Biochemist: The target is an ArsR family transcriptional regulator from Desulfovibrionales, possibly just one domain of it: MSTFAQLVTEDRRLVILRVLSEDPGYATNTSLLHAALGTLGHNCTRDQVATDANWLQEQALVTVEPSGPVTLVRLTGRGEDVAAGRATVPGVRRPSPR

The starting design is a 71-residue minibinder: ARRRRRRREREREREREDEEEFRRRMKTDAIHLAGVIFRILLKYYGIDPPEALRIALRFLREMFRLARRLQ

The predicted pose of the binder on its target:
């Protein structure tokens, strides 16, 4: 069942993958990711970012690991394919062709 | 007592140095991420370069403000 809240969540997950894919190191920490999402139009909580990162890890699209005082999120090869629209995963928004 | 005081002074100095390093890394990471945001705004949102730059710089200003507040 798709709801507006589900569509927003699916878009937020795609934006996470896109941020990681554009980063030269294909990784960032969850605090910076939260701030970037806010700038890109997703006004969500830090807990929601952590939940999305863990969900994306369950799909093998990212890895999530503690690194000292921060939590790192790193894009996988499969995550990069989804960010680029070369693959689809239920729960992540499919980019519109344009 | 002198030895214990000297050890506490070293620990405080180490903490200041660690905080300065963390702040420097946060600023560096924010600069790189502002570039990422700029590219995403152009590539996926179709936002004109001047407006995309303003949005990315607003992000960077906010990150620097937060880095100062953490101290």
């Amino acid at each position: 069942m798709s709801t507006f809240a589900q569509l927003v969540t699916e878009d937020r997950r795609l934006v996470i993958l896109r941020v990681l894919s554009e980063d030269p190191g294909y990784a960032t920490n969850t605090s910076l990711l939260h701030a970037a999402l806010g700038t890109l139009g997703h006004n969500c909580t830090r807990d929601q970012v952590a939940t999305d990162a863990n969900w994306l890890q369950e799909q093998a699209l990212v890895t999530v690991e503690p690194s000292g005082p921060v939590t790192l999120v790193r894009l996988t090869g499969r995550g990069e394919d989804v960010a680029a629209g070369r693959a689809t995963v239920p729960g992540v928004r499919r980019p519109s062709p344009r | 007592a002198r030895r214990r005081r000297r050890r506490r002074e070293r620990e405080r100095e180490r903490e200041r140095e660690d905080e300065e390093e963390f702040r420097r890394r946060m600023k560096t990471d924010a600069i790189h991420l502002a570039g990422v945001i700029f590219r995403i705004l152009l590539k996926y949102y179709g936002i004109d370069p001047p407006e995309a730059l303003r949005i990315a710089l607003r992000f960077l200003r906010e990150m620097f403000r937060l880095a100062r507040r953490l101290q």

Where do the two meet?

Structural biologist: Mainly on a helical patch of the target, where Val19, Leu32, Ala35, Ala36, Thr39 and Leu40 form a largely nonpolar surface bordered by Arg18, Glu22 and Asp23. The binder's first helix lies across it, and its second helix adds Phe59 and Met63. All the structures and binding effects here come from a prediction model, not from laboratory tests. Each trial is compared with the baseline, the best design up to that point.

Biochemist: The first trial takes binder Ile37 to Ser. What happens?

Structural biologist: The predicted effect is strongly negative. Ile37 rests against the target's Ala36 and Thr39, whereas with serine the model finds no reliable placement for the binder. A small polar side chain probably cannot replace that hydrophobic contact. The baseline keeps isoleucine.

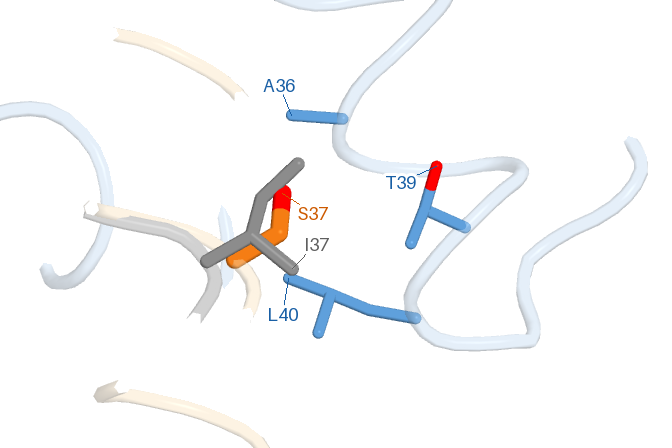
Ile37 to Ser near target Ala36, Thr39 and Leu40, with the old side chain gray, the new one orange and target residues blue. In every panel, a dashed line is a polar contact in that particular model; a bond that most other predictions lack is treated as absent in the text.

Biochemist: What about binder Tyr44 to His?

Structural biologist: That is computed to be unfavorable. Tyr44, toward the end of the first helix, leans on the target's Arg18. Histidine still touches that arginine and even adds a hydrogen bond to it, so the contacts don't explain the decline. Tyrosine stays.

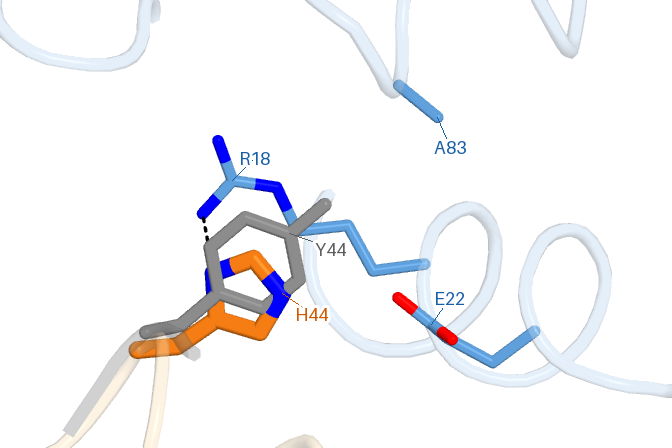
Tyr44 to His, shown with target Arg18, Glu22 and Ala83.

Biochemist: And binder Ile37 to Ala?

Structural biologist: The computed effect is negative, and large. Again there is no dependable model of the complex, so we keep Ile37. Alanine is nonpolar and suits a helix, which suggests serine's polarity was not the whole problem. Both are probably too short to fill the space against target Ala36 and Thr39.

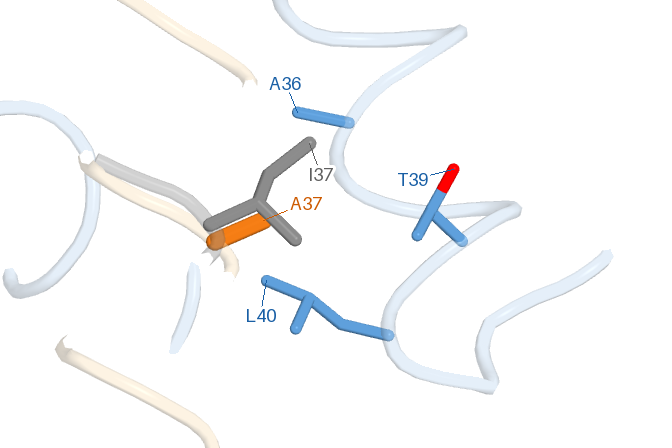
Ile37 to Ala beside target Ala36, Thr39 and Leu40.

Biochemist: How does binder His32 to Arg fare?

Structural biologist: Its predicted effect is positive. His32, on the first helix, has no consistent contact with the target, while arginine forms a salt bridge with Asp23 in a target loop. Its length and dependable positive charge seem to suit that acidic edge of the site. Arg32 joins the baseline.

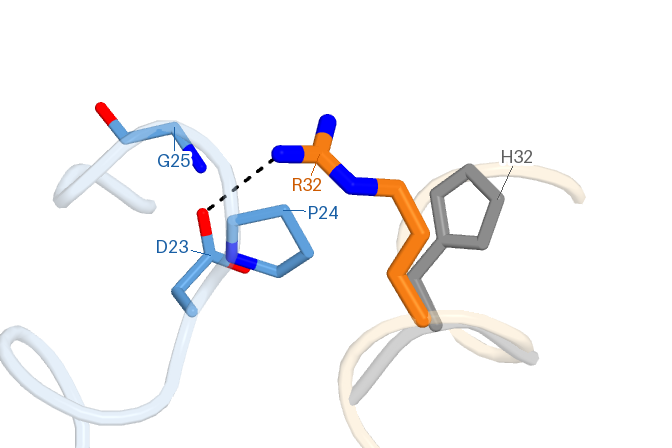
His32 to Arg, with target Asp23, Pro24 and Gly25.

Biochemist: At the same binder position, what does Arg32 to Phe do?

Structural biologist: It is computed to be unfavorable. The ring settles against the target's Pro24, but the salt bridge to Asp23 is gone. I infer that a nonpolar contact on this loop is worth less than the charge pair. Arginine remains.

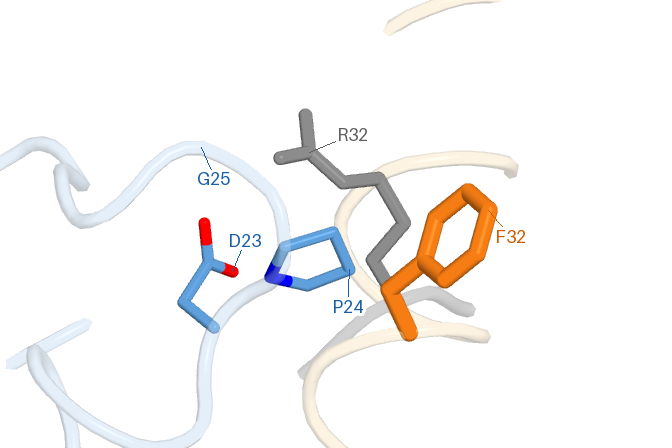
Arg32 to Phe, with target Asp23, Pro24 and Gly25.

Biochemist: Earlier in that helix, what about binder Met26 to Gln?

Structural biologist: The predicted effect is neutral. Methionine makes no lasting contact here, and glutamine only grazes the target's Asn29 and Leu32. So little interaction probably leaves little to gain or lose, and the mutation is not adopted.

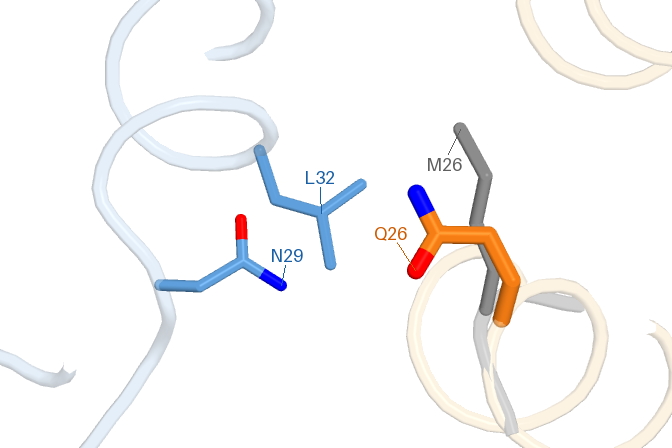
Met26 to Gln near target Asn29 and Leu32.

Biochemist: The next mutation is binder Ile40 to Met.

Structural biologist: Predicted binding is essentially unchanged. Ile40 nestles among the target's Arg18, Val19, Glu22 and Leu40, and methionine retains these contacts except for Glu22. Elsewhere, binder Arg32 gains packing against target Asp23, while binder Tyr45 loses its hydrogen bond to the backbone of target Leu40. A flexible hydrophobic side chain appears to serve about as well, but Ile40 stays.

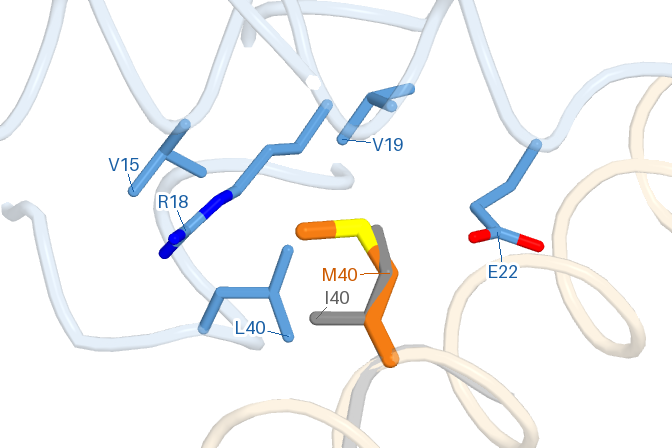
Ile40 to Met among target Val15, Arg18, Val19, Glu22 and Leu40.

Biochemist: What comes of binder Val36 to Ala?

Structural biologist: This one is computed to be favorable. Valine touches the target's Val19, Glu22 and Asp23, and alanine reaches only Glu22. However, binder Leu33 now meets target Val19, and binder Met63 meets target Leu32. The smaller side chain may let the neighboring hydrophobic residues settle closer, and alanine also favors a helix more than valine does. The baseline now carries Arg32 and Ala36.

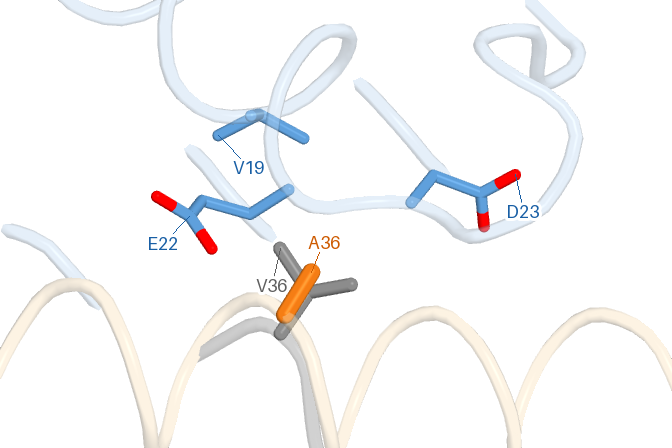
Val36 to Ala facing target Val19, Glu22 and Asp23.

Biochemist: And binder Ile40 to Val?

Structural biologist: The computed effect is negligible. Valine keeps isoleucine's partners, target Arg18, Val19, Glu22 and Leu40. Binder Ala36 picks up target Asp23, while binder Ile37 loses touch with target Thr39 and binder Tyr45 stops packing against target Leu40. Taken with methionine, this suggests that the position accepts aliphatic side chains of several shapes. The baseline is unchanged.

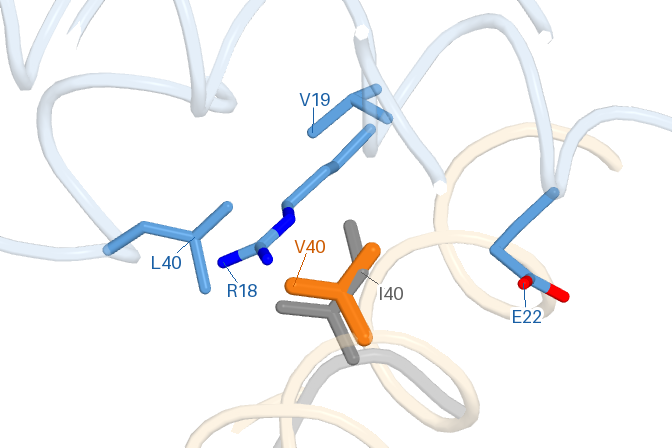
Ile40 to Val among target Arg18, Val19, Glu22 and Leu40.

Biochemist: What is the result of binder Leu33 to Phe?

Structural biologist: It is computed to be highly unfavorable. Leucine sits in the middle of the interface against the target's Val19, Thr28, Leu32 and Ala36. Phenylalanine keeps those neighbors and adds Asp23, while binder Tyr45 loses its packing against target Leu40. The contacts alone hardly explain so large a drop, but the rigid ring may fit poorly and shift the helix. Leucine stays.

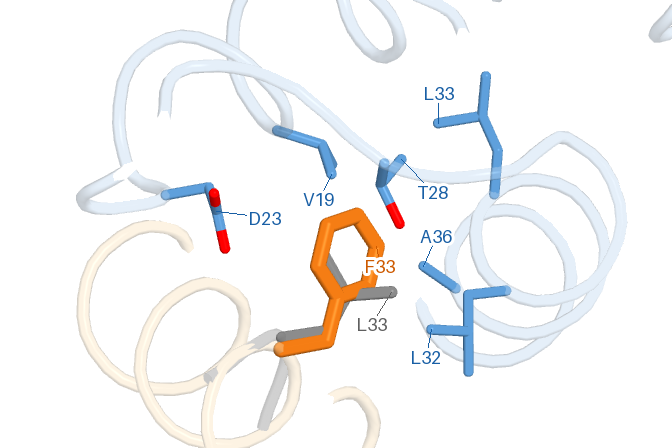
Leu33 to Phe, with target Val19, Asp23, Thr28, Leu32, Leu33 and Ala36.

Biochemist: How about binder Glu15 to Leu?

Structural biologist: The prediction shows no real change. This position lies in the charged early stretch of the first helix, and neither side chain engages the target. The leucine has nothing on the target to bury itself against, and it is not carried forward.

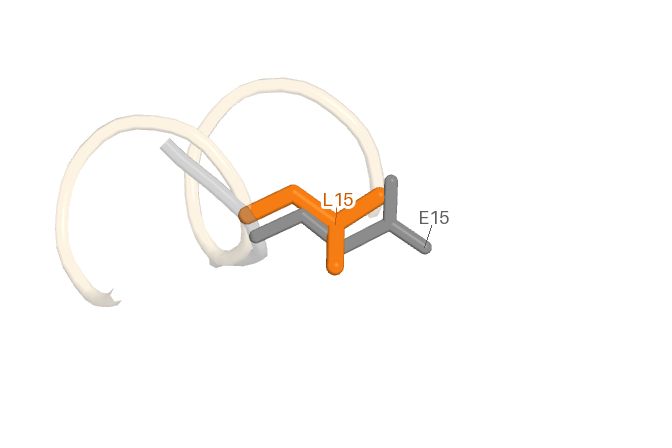
Glu15 to Leu, with no target residue close enough to draw.

Biochemist: Then binder Leu33 to Arg?

Structural biologist: The predicted effect is sharply negative. In place of leucine's contacts with target Val19, Thr28, Leu32 and Ala36, there is no trustworthy binding arrangement at all. Burying a long, charged side chain there is probably costly. Since phenylalanine also fares badly, the pocket seems selective for shape as well as hydrophobicity. We retain Leu33.

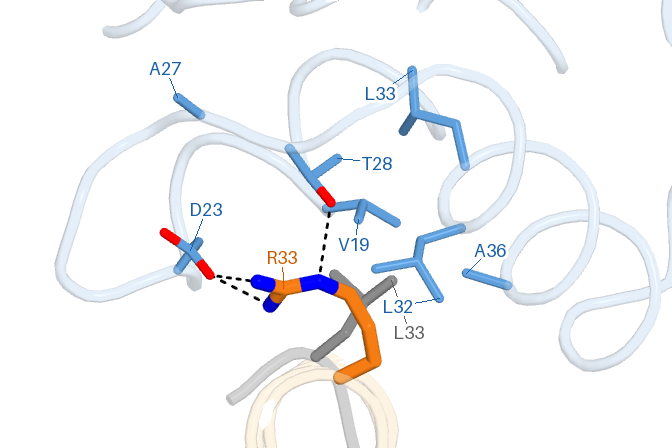
Leu33 to Arg, with target Val19, Asp23, Ala27, Thr28, Leu32, Leu33 and Ala36.

Biochemist: What does binder Ile37 to Tyr give?

Structural biologist: A large negative effect on predicted binding. The model can no longer place the binder with any certainty, so isoleucine stays against target Ala36 and Thr39. Tyrosine is probably too bulky where the two helices approach. With serine and alanine apparently too small, this position seems to need a closely matched size.

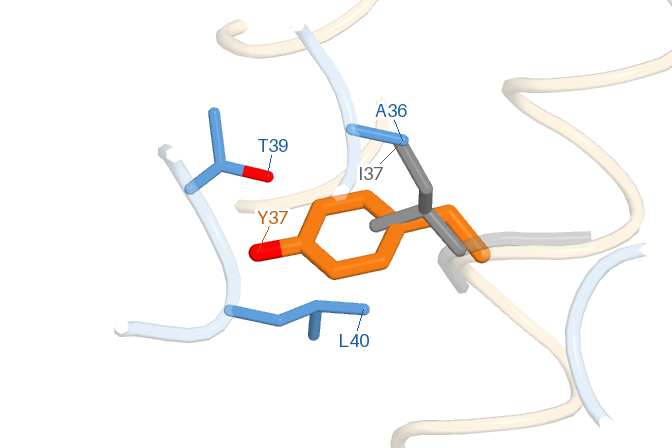
Ile37 to Tyr beside target Ala36, Thr39 and Leu40.

Biochemist: And binder Glu19 to Leu?

Structural biologist: That is computed to be neutral. The position is one helical turn from binder Glu15, and it too makes no persistent target contact with either side chain. Trading charge for hydrophobicity away from the site appears to do little, so glutamate remains.

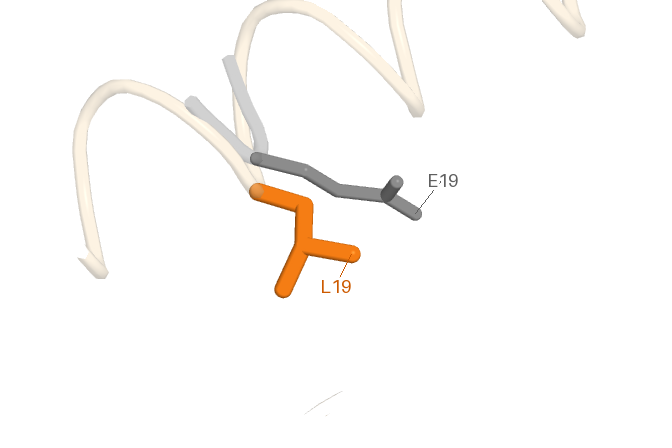
Glu19 to Leu, with no target residue near enough to show.

Biochemist: What about binder Met26 to Gln again, now that the baseline has Ala36?

Structural biologist: The predicted effect is still neutral. In this baseline methionine brushes the target's Leu32, while glutamine lies against it and hydrogen bonds to target Asn29. A hydrogen bond at the margin of a site may simply replace one with water, which could explain the lack of gain. Met26 is kept.

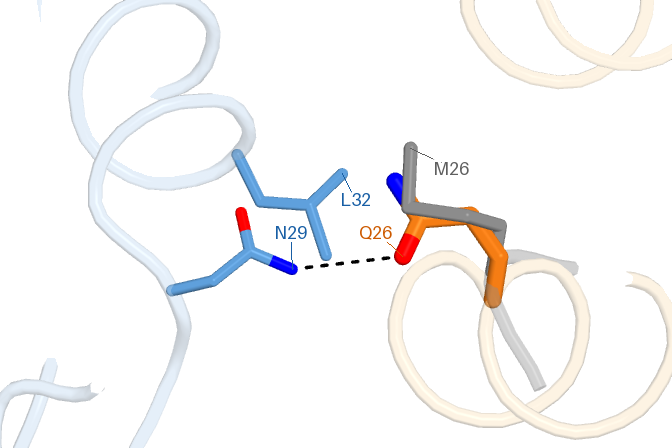
Met26 to Gln in the Ala36 baseline, near target Asn29 and Leu32.

Biochemist: How does binder Tyr44 to Asp turn out?

Structural biologist: Computed binding stays about level. The ring's contact with target Arg18 gives way to a salt bridge with the same residue, apparently an even trade. Perhaps a large ring or a full negative charge can each partner that arginine, and histidine offers neither, though it was tried on an earlier baseline. Tyr44 stays.

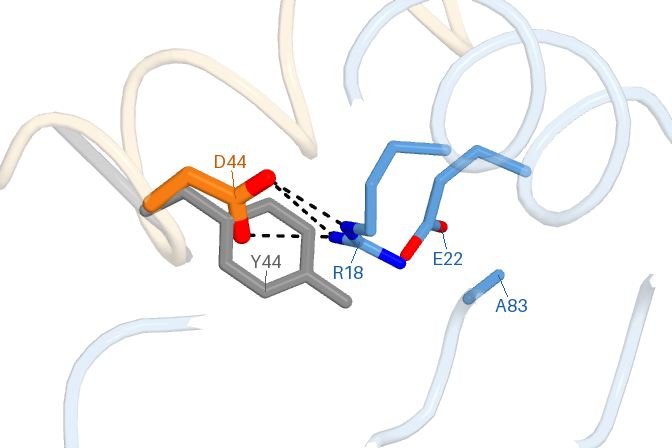
Tyr44 to Asp, shown with target Arg18, Glu22 and Ala83.

Biochemist: On the binder's second helix, what about Met63 to Ile?

Structural biologist: The effect is computed to be negligible. Methionine spans the target's Leu32 and Ala35, while the shorter, branched isoleucine reaches only Leu32. The contact with Ala35 seems dispensable when a hydrophobic side chain still covers Leu32. The baseline keeps methionine.

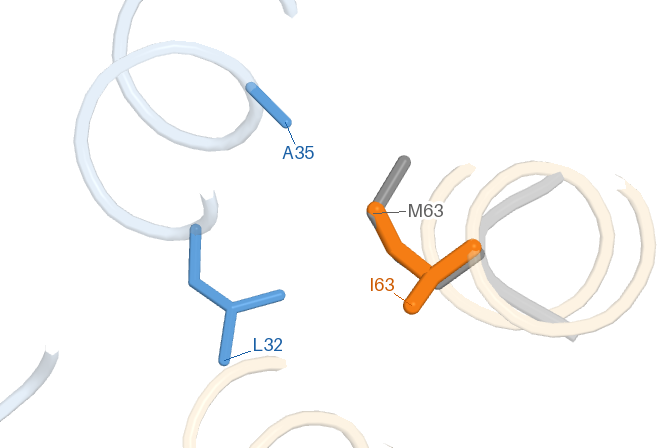
Met63 to Ile beside target Leu32 and Ala35.

Biochemist: And binder Lys43 to Gly?

Structural biologist: The predicted effect is negative. Lysine forms a salt bridge with the target's Glu22, and glycine has no side chain to offer. Binder Tyr44 gains hydrogen bonds to target Asp11 and Arg93 and a contact with Leu14, but these evidently do not compensate. The lost charge pair may be responsible, as may glycine's tendency to loosen a helix. Lys43 is retained.

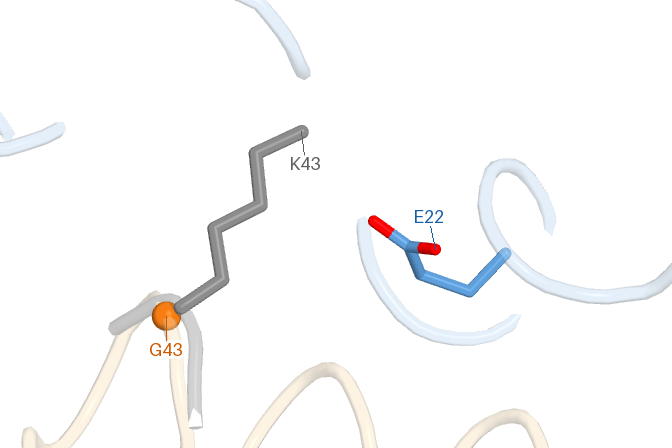
Lys43 to Gly opposite target Glu22.

Biochemist: Which design comes out best overall?

Structural biologist: The one carrying His32 to Arg and Val36 to Ala. Its predicted binding is better than the starting design's, and its interface is modelled with confidence. Its sequence is: ARRRRRRREREREREREDEEEFRRRMKTDAIRLAGAIFRILLKYYGIDPPEALRIALRFLREMFRLARRLQ

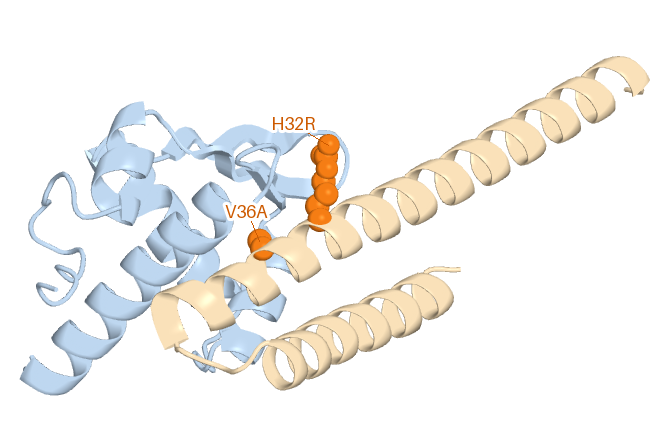
The final complex, with the target pale blue, the binder pale orange and the side chains that differ from the start as orange spheres.

Biochemist: So what does this target want from a binder?

Structural biologist: The predictions favor a closely fitted aliphatic core, with binder Leu33 against target Val19, Thr28, Leu32 and Ala36, and binder Ile37 against target Ala36 and Thr39. Beside them, a small alanine is preferred to valine at binder position 36, while position 40 accepts isoleucine, valine or methionine, and position 63 methionine or isoleucine. Binder Phe22, Leu41, Tyr45 and Phe59 extend the modelled contact surface, though no trial tests them.

Around that core, the predictions favor complementary charge. Binder Lys43 and the untested Arg39 pair with target Glu22. Arginine is also preferred at binder position 32, near target Asp23, although that salt bridge is not among the final model's steady contacts. Facing target Arg18, binder position 44 does about equally well with tyrosine or aspartate.

Above all, the predictions argue against phenylalanine or arginine at binder position 33, and against serine, alanine or tyrosine at 37. They also disfavor phenylalanine at 32, histidine at 44 and glycine at 43. An extra contact is not enough by itself, and the computed gains come from a matching charge at the edge and a smaller side chain beside the core.